Researcher: The target is a flavin reductase family protein from Clostridia: MSFKEIPTKSLMFNPFSMIEDDWFLITAEYDGKTSTMTAASGALGHMFRKNVAYINIRPTRYTKSFVDQAGEFSLSFFKNTPENKKILGYLGNTSGRDENKIERCGLTLNKHDGIPYFEEAHTVFLCRNLYCSPYKETDFVNKQTESDYYPLKDYHDMYIADIFRTLVPA
The starting nanobody, numbered sequentially along its chain, is: QVQLQESGGGLVQPGGSLRLSCAASGTIYGLFDMGWYRQAPGKERELVASIEMENIIAYAESVEGRFTISRDNVKNTLYLQMNSLKPEDTAMYYCRDEWRGSWGQGTQVTVSS

Modeller: All structures and binding effects here are computed, not measured.

Researcher: Is this binder improved by proline in place of Gly30 and asparagine in place of Met53?

Modeller: It appears not; predicted binding worsens sharply. Gly30, in CDR1, has no stable contact, while Met53, in CDR2, rests against the target's Arg61 and Gly92. The mutant cannot be placed reliably, and neither mutation can be singled out.

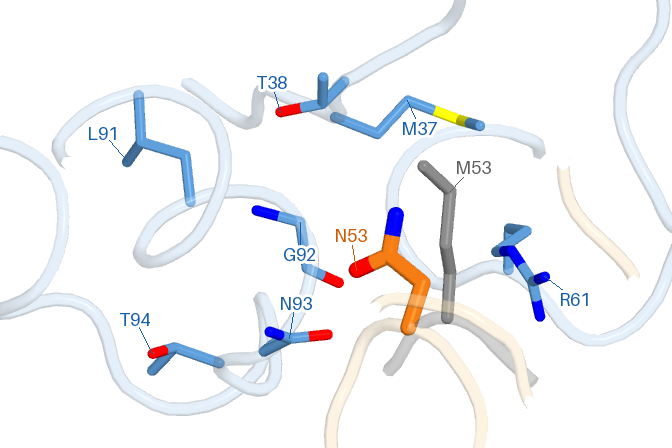
Asparagine in place of Met53 near the target's Arg61 and Gly92, with the old side chain gray, the new orange and target residues blue. Only one of the repeated predictions is pictured each time, with dashes for its possible hydrogen bonds; a bond that most other predictions lack is treated as absent in the text.

Researcher: Is proline in place of Asn55 expected to enhance or reduce affinity?

Modeller: It is expected to reduce it. Asn55, in CDR2, only grazes the target's Asn93, and the mutant's placement is uncertain. Proline may restrict the loop's backbone unfavorably.

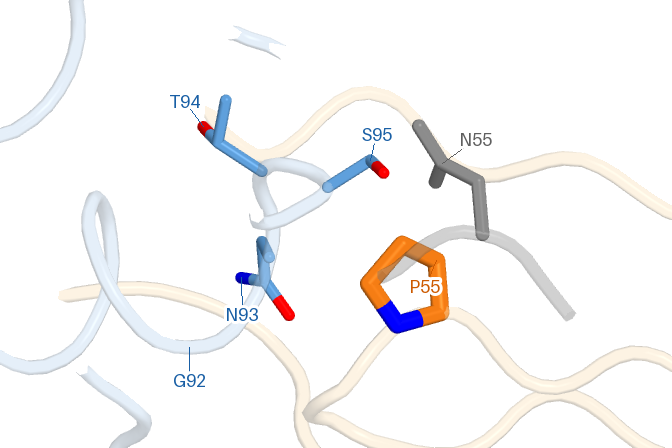
Proline in place of Asn55, with the target's Asn93 and Thr94.

Researcher: Tell me whether threonine in place of Met53 affects binding.

Modeller: It doesn't appear to in the predictions. Threonine still touches the target's Gly92 and trades packing against Arg61 for a hydrogen bond. CDR1 contacts shift, and the binder's Asp33 loses its salt bridge to Arg61, so gains and losses may cancel.

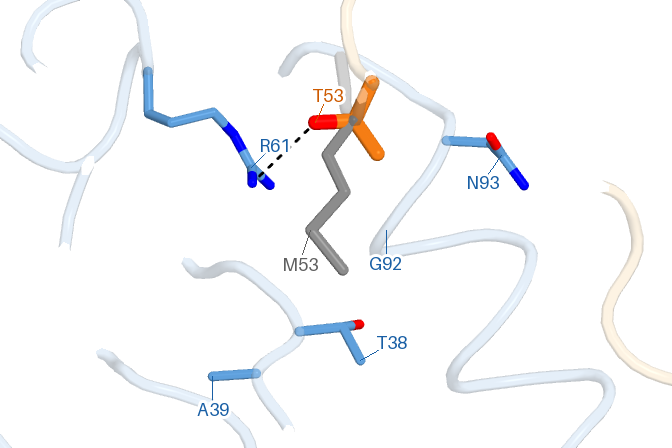
Threonine in place of Met53, with the target's Arg61 and Gly92.

Researcher: Suppose aspartate were in place of Glu54. Would this become a poorer binder?

Modeller: Yes, a poorer one is predicted. Glu54, in CDR2, lies against the target's Arg61 and Ser95 and hydrogen-bonds to the backbones of Tyr62 and Gly92. No dependable pose emerges for aspartate, which keeps the charge but perhaps lacks the reach.

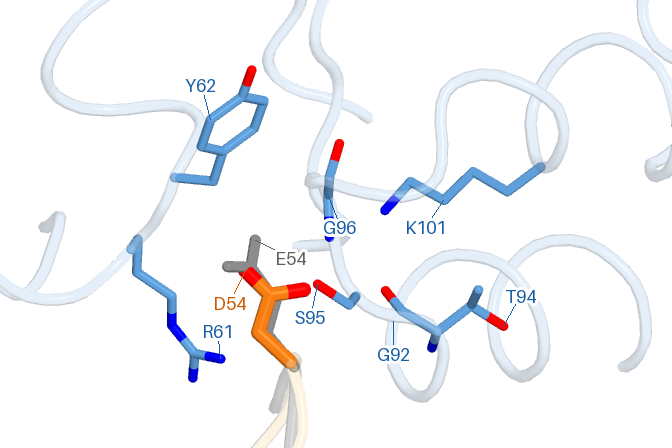
Aspartate in place of Glu54, with the target's Arg61, Tyr62 and Ser95.

Researcher: Does aspartate in place of Phe32 improve the binder?

Modeller: It appears not; modelled binding is far worse. Phe32, in CDR1, nestles against the target's Trp23, Gly89 and Asn93. The mutant has no trustworthy pose, but a small, charged side chain probably suits this uncharged patch badly. The starting sequence remains the working design.

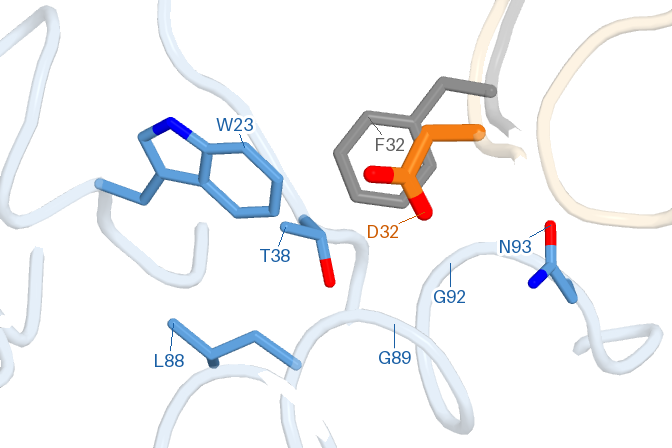
Aspartate in place of Phe32, with the target's Trp23, Gly89 and Asn93.

Researcher: Should histidine in place of Tyr29, with phenylalanine in place of Ser50, raise or lower affinity?

Modeller: Neither is expected. In CDR1, histidine keeps tyrosine's contact with the target's Lys85 but loses Pro82. In CDR2, phenylalanine presses against the target's Leu152, which serine hardly reaches. One mutation could be offsetting the other.

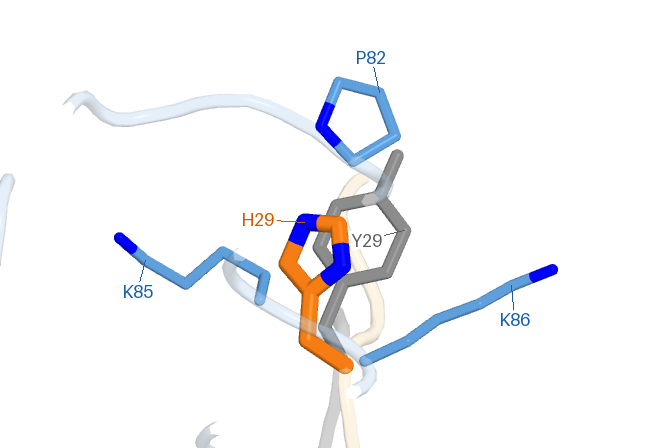
Histidine in place of Tyr29, with the target's Pro82 and Lys85.

Researcher: Tell me whether leucine in place of Ser50 affects binding.

Modeller: It seems to: predicted binding improves. Leucine packs against the target's Leu152, plausibly burying hydrophobic surface that serine leaves uncovered. The binder's Tyr29 also swaps Pro82 for Trp23, and its Glu54 gains a backbone hydrogen bond with Asn93. Leu50 joins the working design.

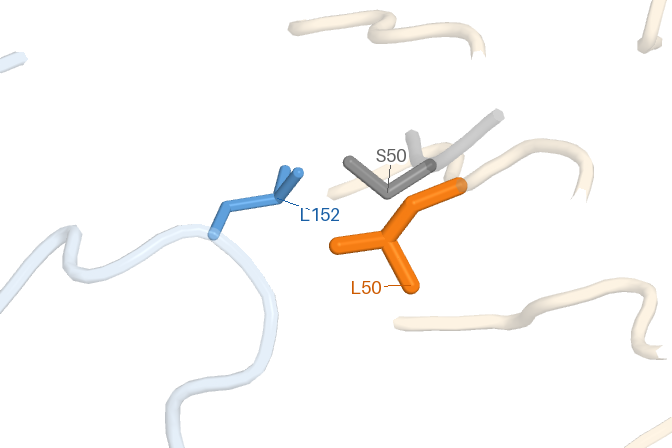
Leucine in place of Ser50, with the target's Leu152.

Researcher: With asparagine in place of Leu31 and arginine in place of Glu52, would it bind more poorly?

Modeller: No, it is predicted to be about as good as before. In CDR1, the backbone hydrogen bond from position 31 to the target's Asn93 fades to a slight touch. In CDR2, Glu52 pairs with the target's Arg58 but sits near the like-charged Asp154. Arginine reverses this, still leaving one attraction and one repulsion.

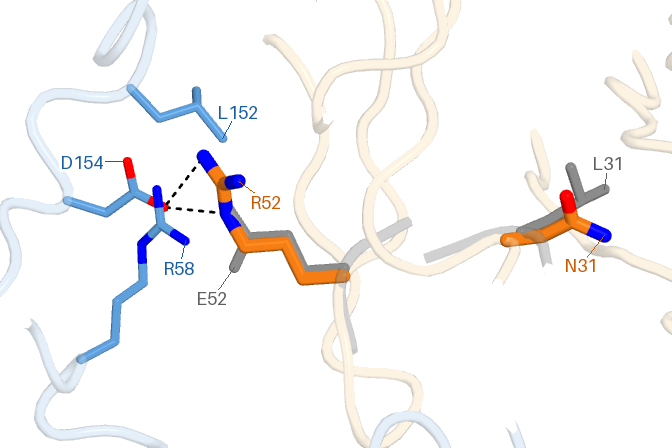
Arginine in place of Glu52 and asparagine in place of Leu31, with the target's Arg58 and Asp154.

Researcher: Is the binder improved by methionine in place of Phe32 and lysine in place of Asp33?

Modeller: It appears not; computed binding worsens. Methionine keeps the target's Trp23 and Gly89, exchanging Asn93 for Thr38. Lysine, also in CDR1, replaces a salt bridge to the target's Arg58 with a nearby like charge. That repulsion is a plausible cause, though this step doesn't isolate it.

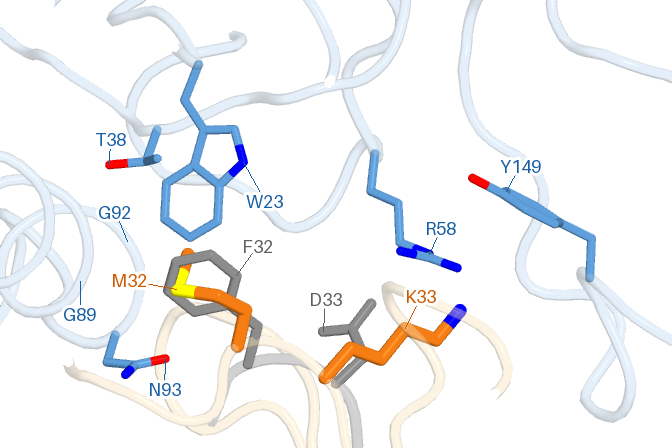
Methionine in place of Phe32 and lysine in place of Asp33, with the target's Trp23, Arg58 and Gly89.

Researcher: Is threonine in place of Ile28 expected to enhance or reduce affinity?

Modeller: It is expected to enhance it. Ile28, in CDR1, has no lasting contact, whereas threonine meets the target's Pro82 and forms a backbone-to-backbone hydrogen bond with Lys86. The binder's Phe32 also gains Thr38 and Gly92, suggesting the loop settles more closely. Thr28 is carried forward.

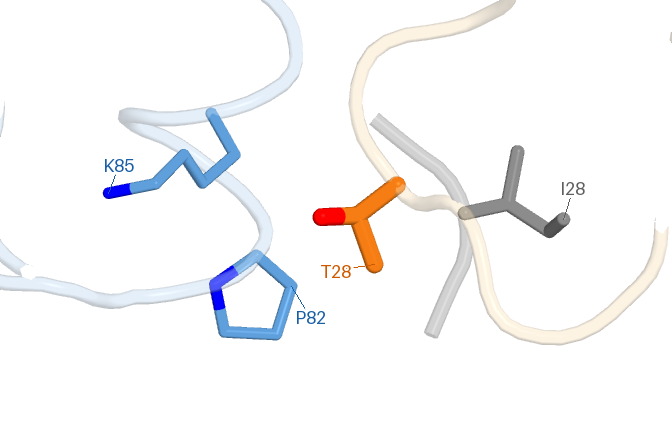
Threonine in place of Ile28, with the old binder overlaid on the new pose, near the target's Pro82 and Lys85.

Researcher: Tell me whether methionine in place of Phe32, with leucine in place of Met53, affects binding.

Modeller: It seems to: modelled binding improves. Leu53 keeps the target's Gly92 and exchanges Arg61 for Asn93. Met32 retains only Gly89 from phenylalanine's broad patch, so the contacts don't readily explain the gain. Both enter the working design, with neither credited alone.

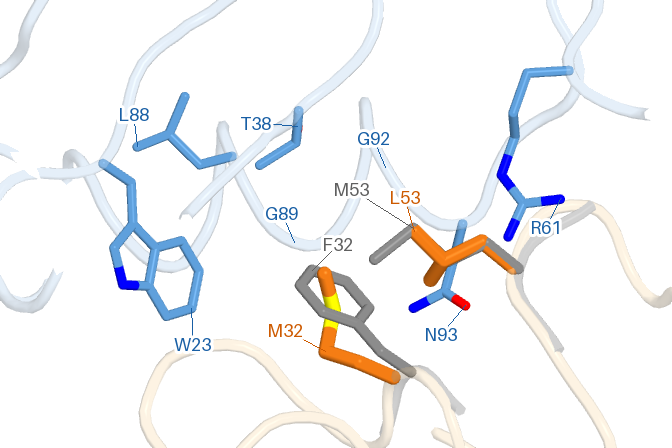
Methionine in place of Phe32 and leucine in place of Met53, with the target's Gly89, Gly92 and Asn93.

Researcher: Suppose histidine were in place of Leu53 and tyrosine in place of Arg100. Would the binder be poorer?

Modeller: Yes, poorer by prediction. Histidine keeps the target's Gly92, leaves Asn93 for Arg61 and hydrogen-bonds to Thr38's backbone. In CDR3, tyrosine keeps the hydrogen bond to the target's Glu20 backbone and engages Trp23, but loses the Glu20 salt bridge. The binder's Glu52 loses packing against Arg58, and its Glu54 loses the backbone bond to Asn93. Either mutation could be responsible.

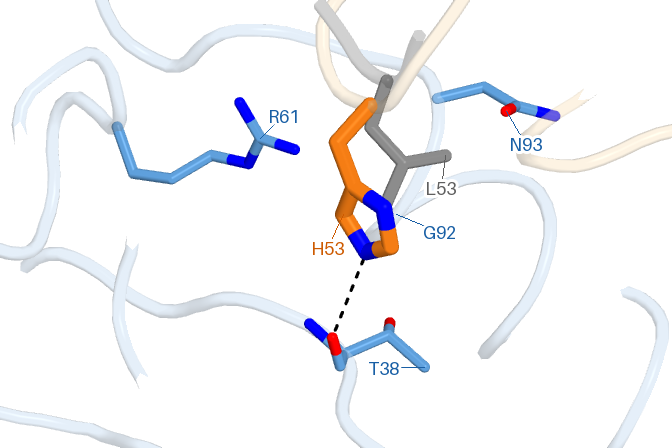
Histidine in place of Leu53, with the target's Thr38, Arg61 and Gly92.

Researcher: Is the binder improved by lysine in place of Arg100?

Modeller: It appears not; predicted binding is essentially unchanged. Lysine keeps the hydrogen bond to the target's Glu20 backbone without the salt bridge, suggesting that bridge contributes little. Arg100 stays.

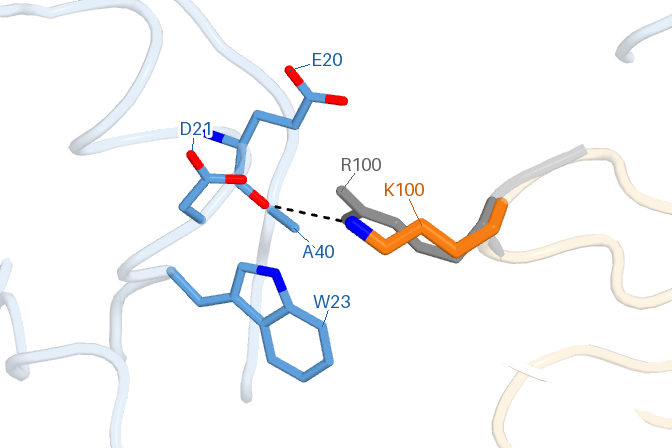
Lysine in place of Arg100, with the target's Glu20 and Trp23.

Researcher: Would tyrosine in place of Leu31 raise or lower affinity?

Modeller: It is expected to lower it greatly. Tyrosine lies against the target's Gly89, but the backbone hydrogen bond to Asn93 disappears, as do the packing contacts of the binder's Tyr29 and Met32. The bulky ring may push CDR1 out of position.

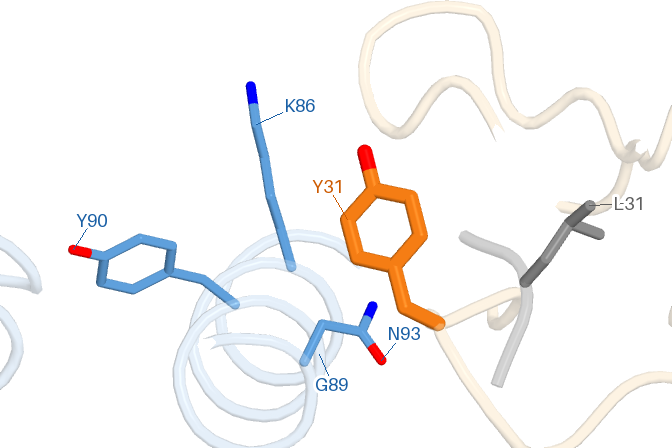
Tyrosine in place of Leu31, with the target's Gly89 and Asn93.

Researcher: Tell me whether asparagine in place of Tyr29 affects binding.

Modeller: It seems to: computed binding weakens. Both side chains touch the target's Trp23 and Lys85, so the contacts alone don't explain it. An aromatic ring may cover them more fully than a small amide.

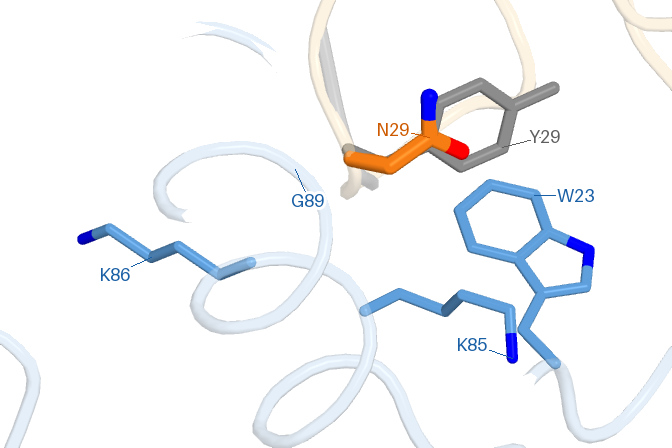
Asparagine in place of Tyr29, with the target's Trp23 and Lys85.

Researcher: Suppose isoleucine were in place of Leu53. Would the binder be poorer?

Modeller: Yes, a poorer one is predicted. Isoleucine keeps the target's Gly92 but touches Arg61 instead of Asn93. The binder's Glu52 gains a salt bridge to Arg61, while its Glu54 loses the backbone bond to Asn93, as it does with histidine at 53. Leucine's particular shape may seat CDR2 better.

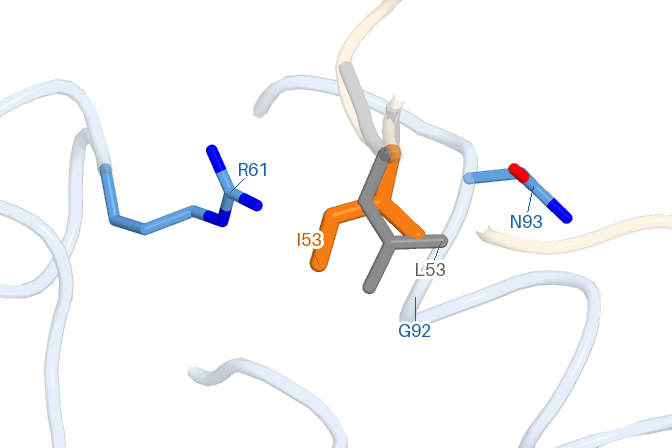
Isoleucine in place of Leu53, with the target's Arg61, Gly92 and Asn93.

Researcher: Is the binder improved by threonine in place of Met32?

Modeller: It appears not; predicted binding falls steeply. Threonine loses the target's Gly89 and only brushes Trp23. The binder's Glu54 again loses its bond to Asn93, and its Arg96 loses a salt bridge to Asp148. Like aspartate, threonine is probably too short and polar here.

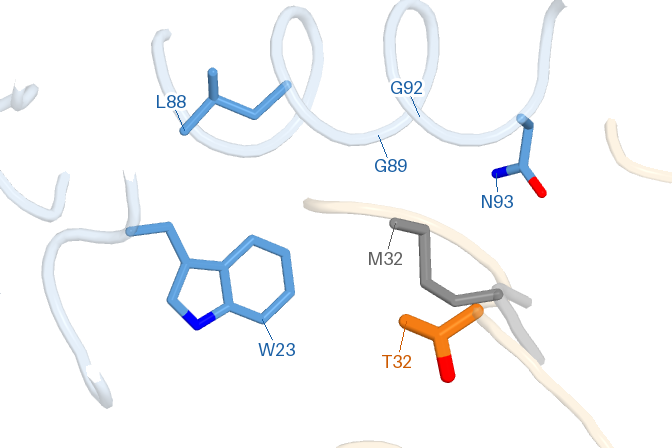
Threonine in place of Met32, with the target's Trp23 and Gly89.

Researcher: Which design is best overall?

Modeller: The one with Thr28, Met32, Leu50 and Leu53: QVQLQESGGGLVQPGGSLRLSCAASGTTYGLMDMGWYRQAPGKERELVALIELENIIAYAESVEGRFTISRDNVKNTLYLQMNSLKPEDTAMYYCRDEWRGSWGQGTQVTVSS
It is predicted to bind far better than the starting nanobody, though confidence in its modelled interface is only moderate.

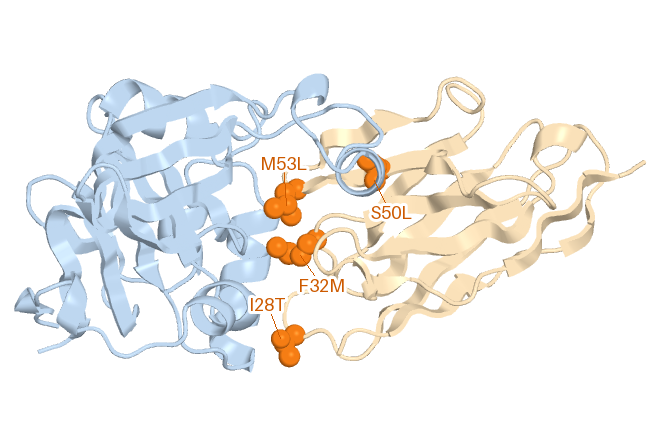
The final complex, with the target pale blue, the binder pale orange and the mutated side chains as orange spheres.

Researcher: What does this target want from a binder?

Modeller: The predictions favor a CDR1 lying close along the target's Pro82 to Asn93, with threonine at 28, an aromatic residue at 29, leucine at 31 and a sizeable nonpolar side chain at 32. In CDR2 they favor leucine at 50 against the target's Leu152, leucine at 53 against Gly92 and Asn93, and glutamate at 54 reaching Arg61, Tyr62 and Arg97.

The binder's CDR3 adds Arg96 pairing with Asp148 and Trp99 against Trp23 and Thr38 to Ala40, although neither position is varied here. Position 100 accepts arginine or lysine.

The predictions disfavor asparagine at 29, tyrosine at 31, short polar residues at 32, isoleucine at 53, aspartate at 54 and proline at 55. Proline at 30, lysine at 33, asparagine or histidine at 53 and tyrosine at 100 are suspect only as parts of pairs.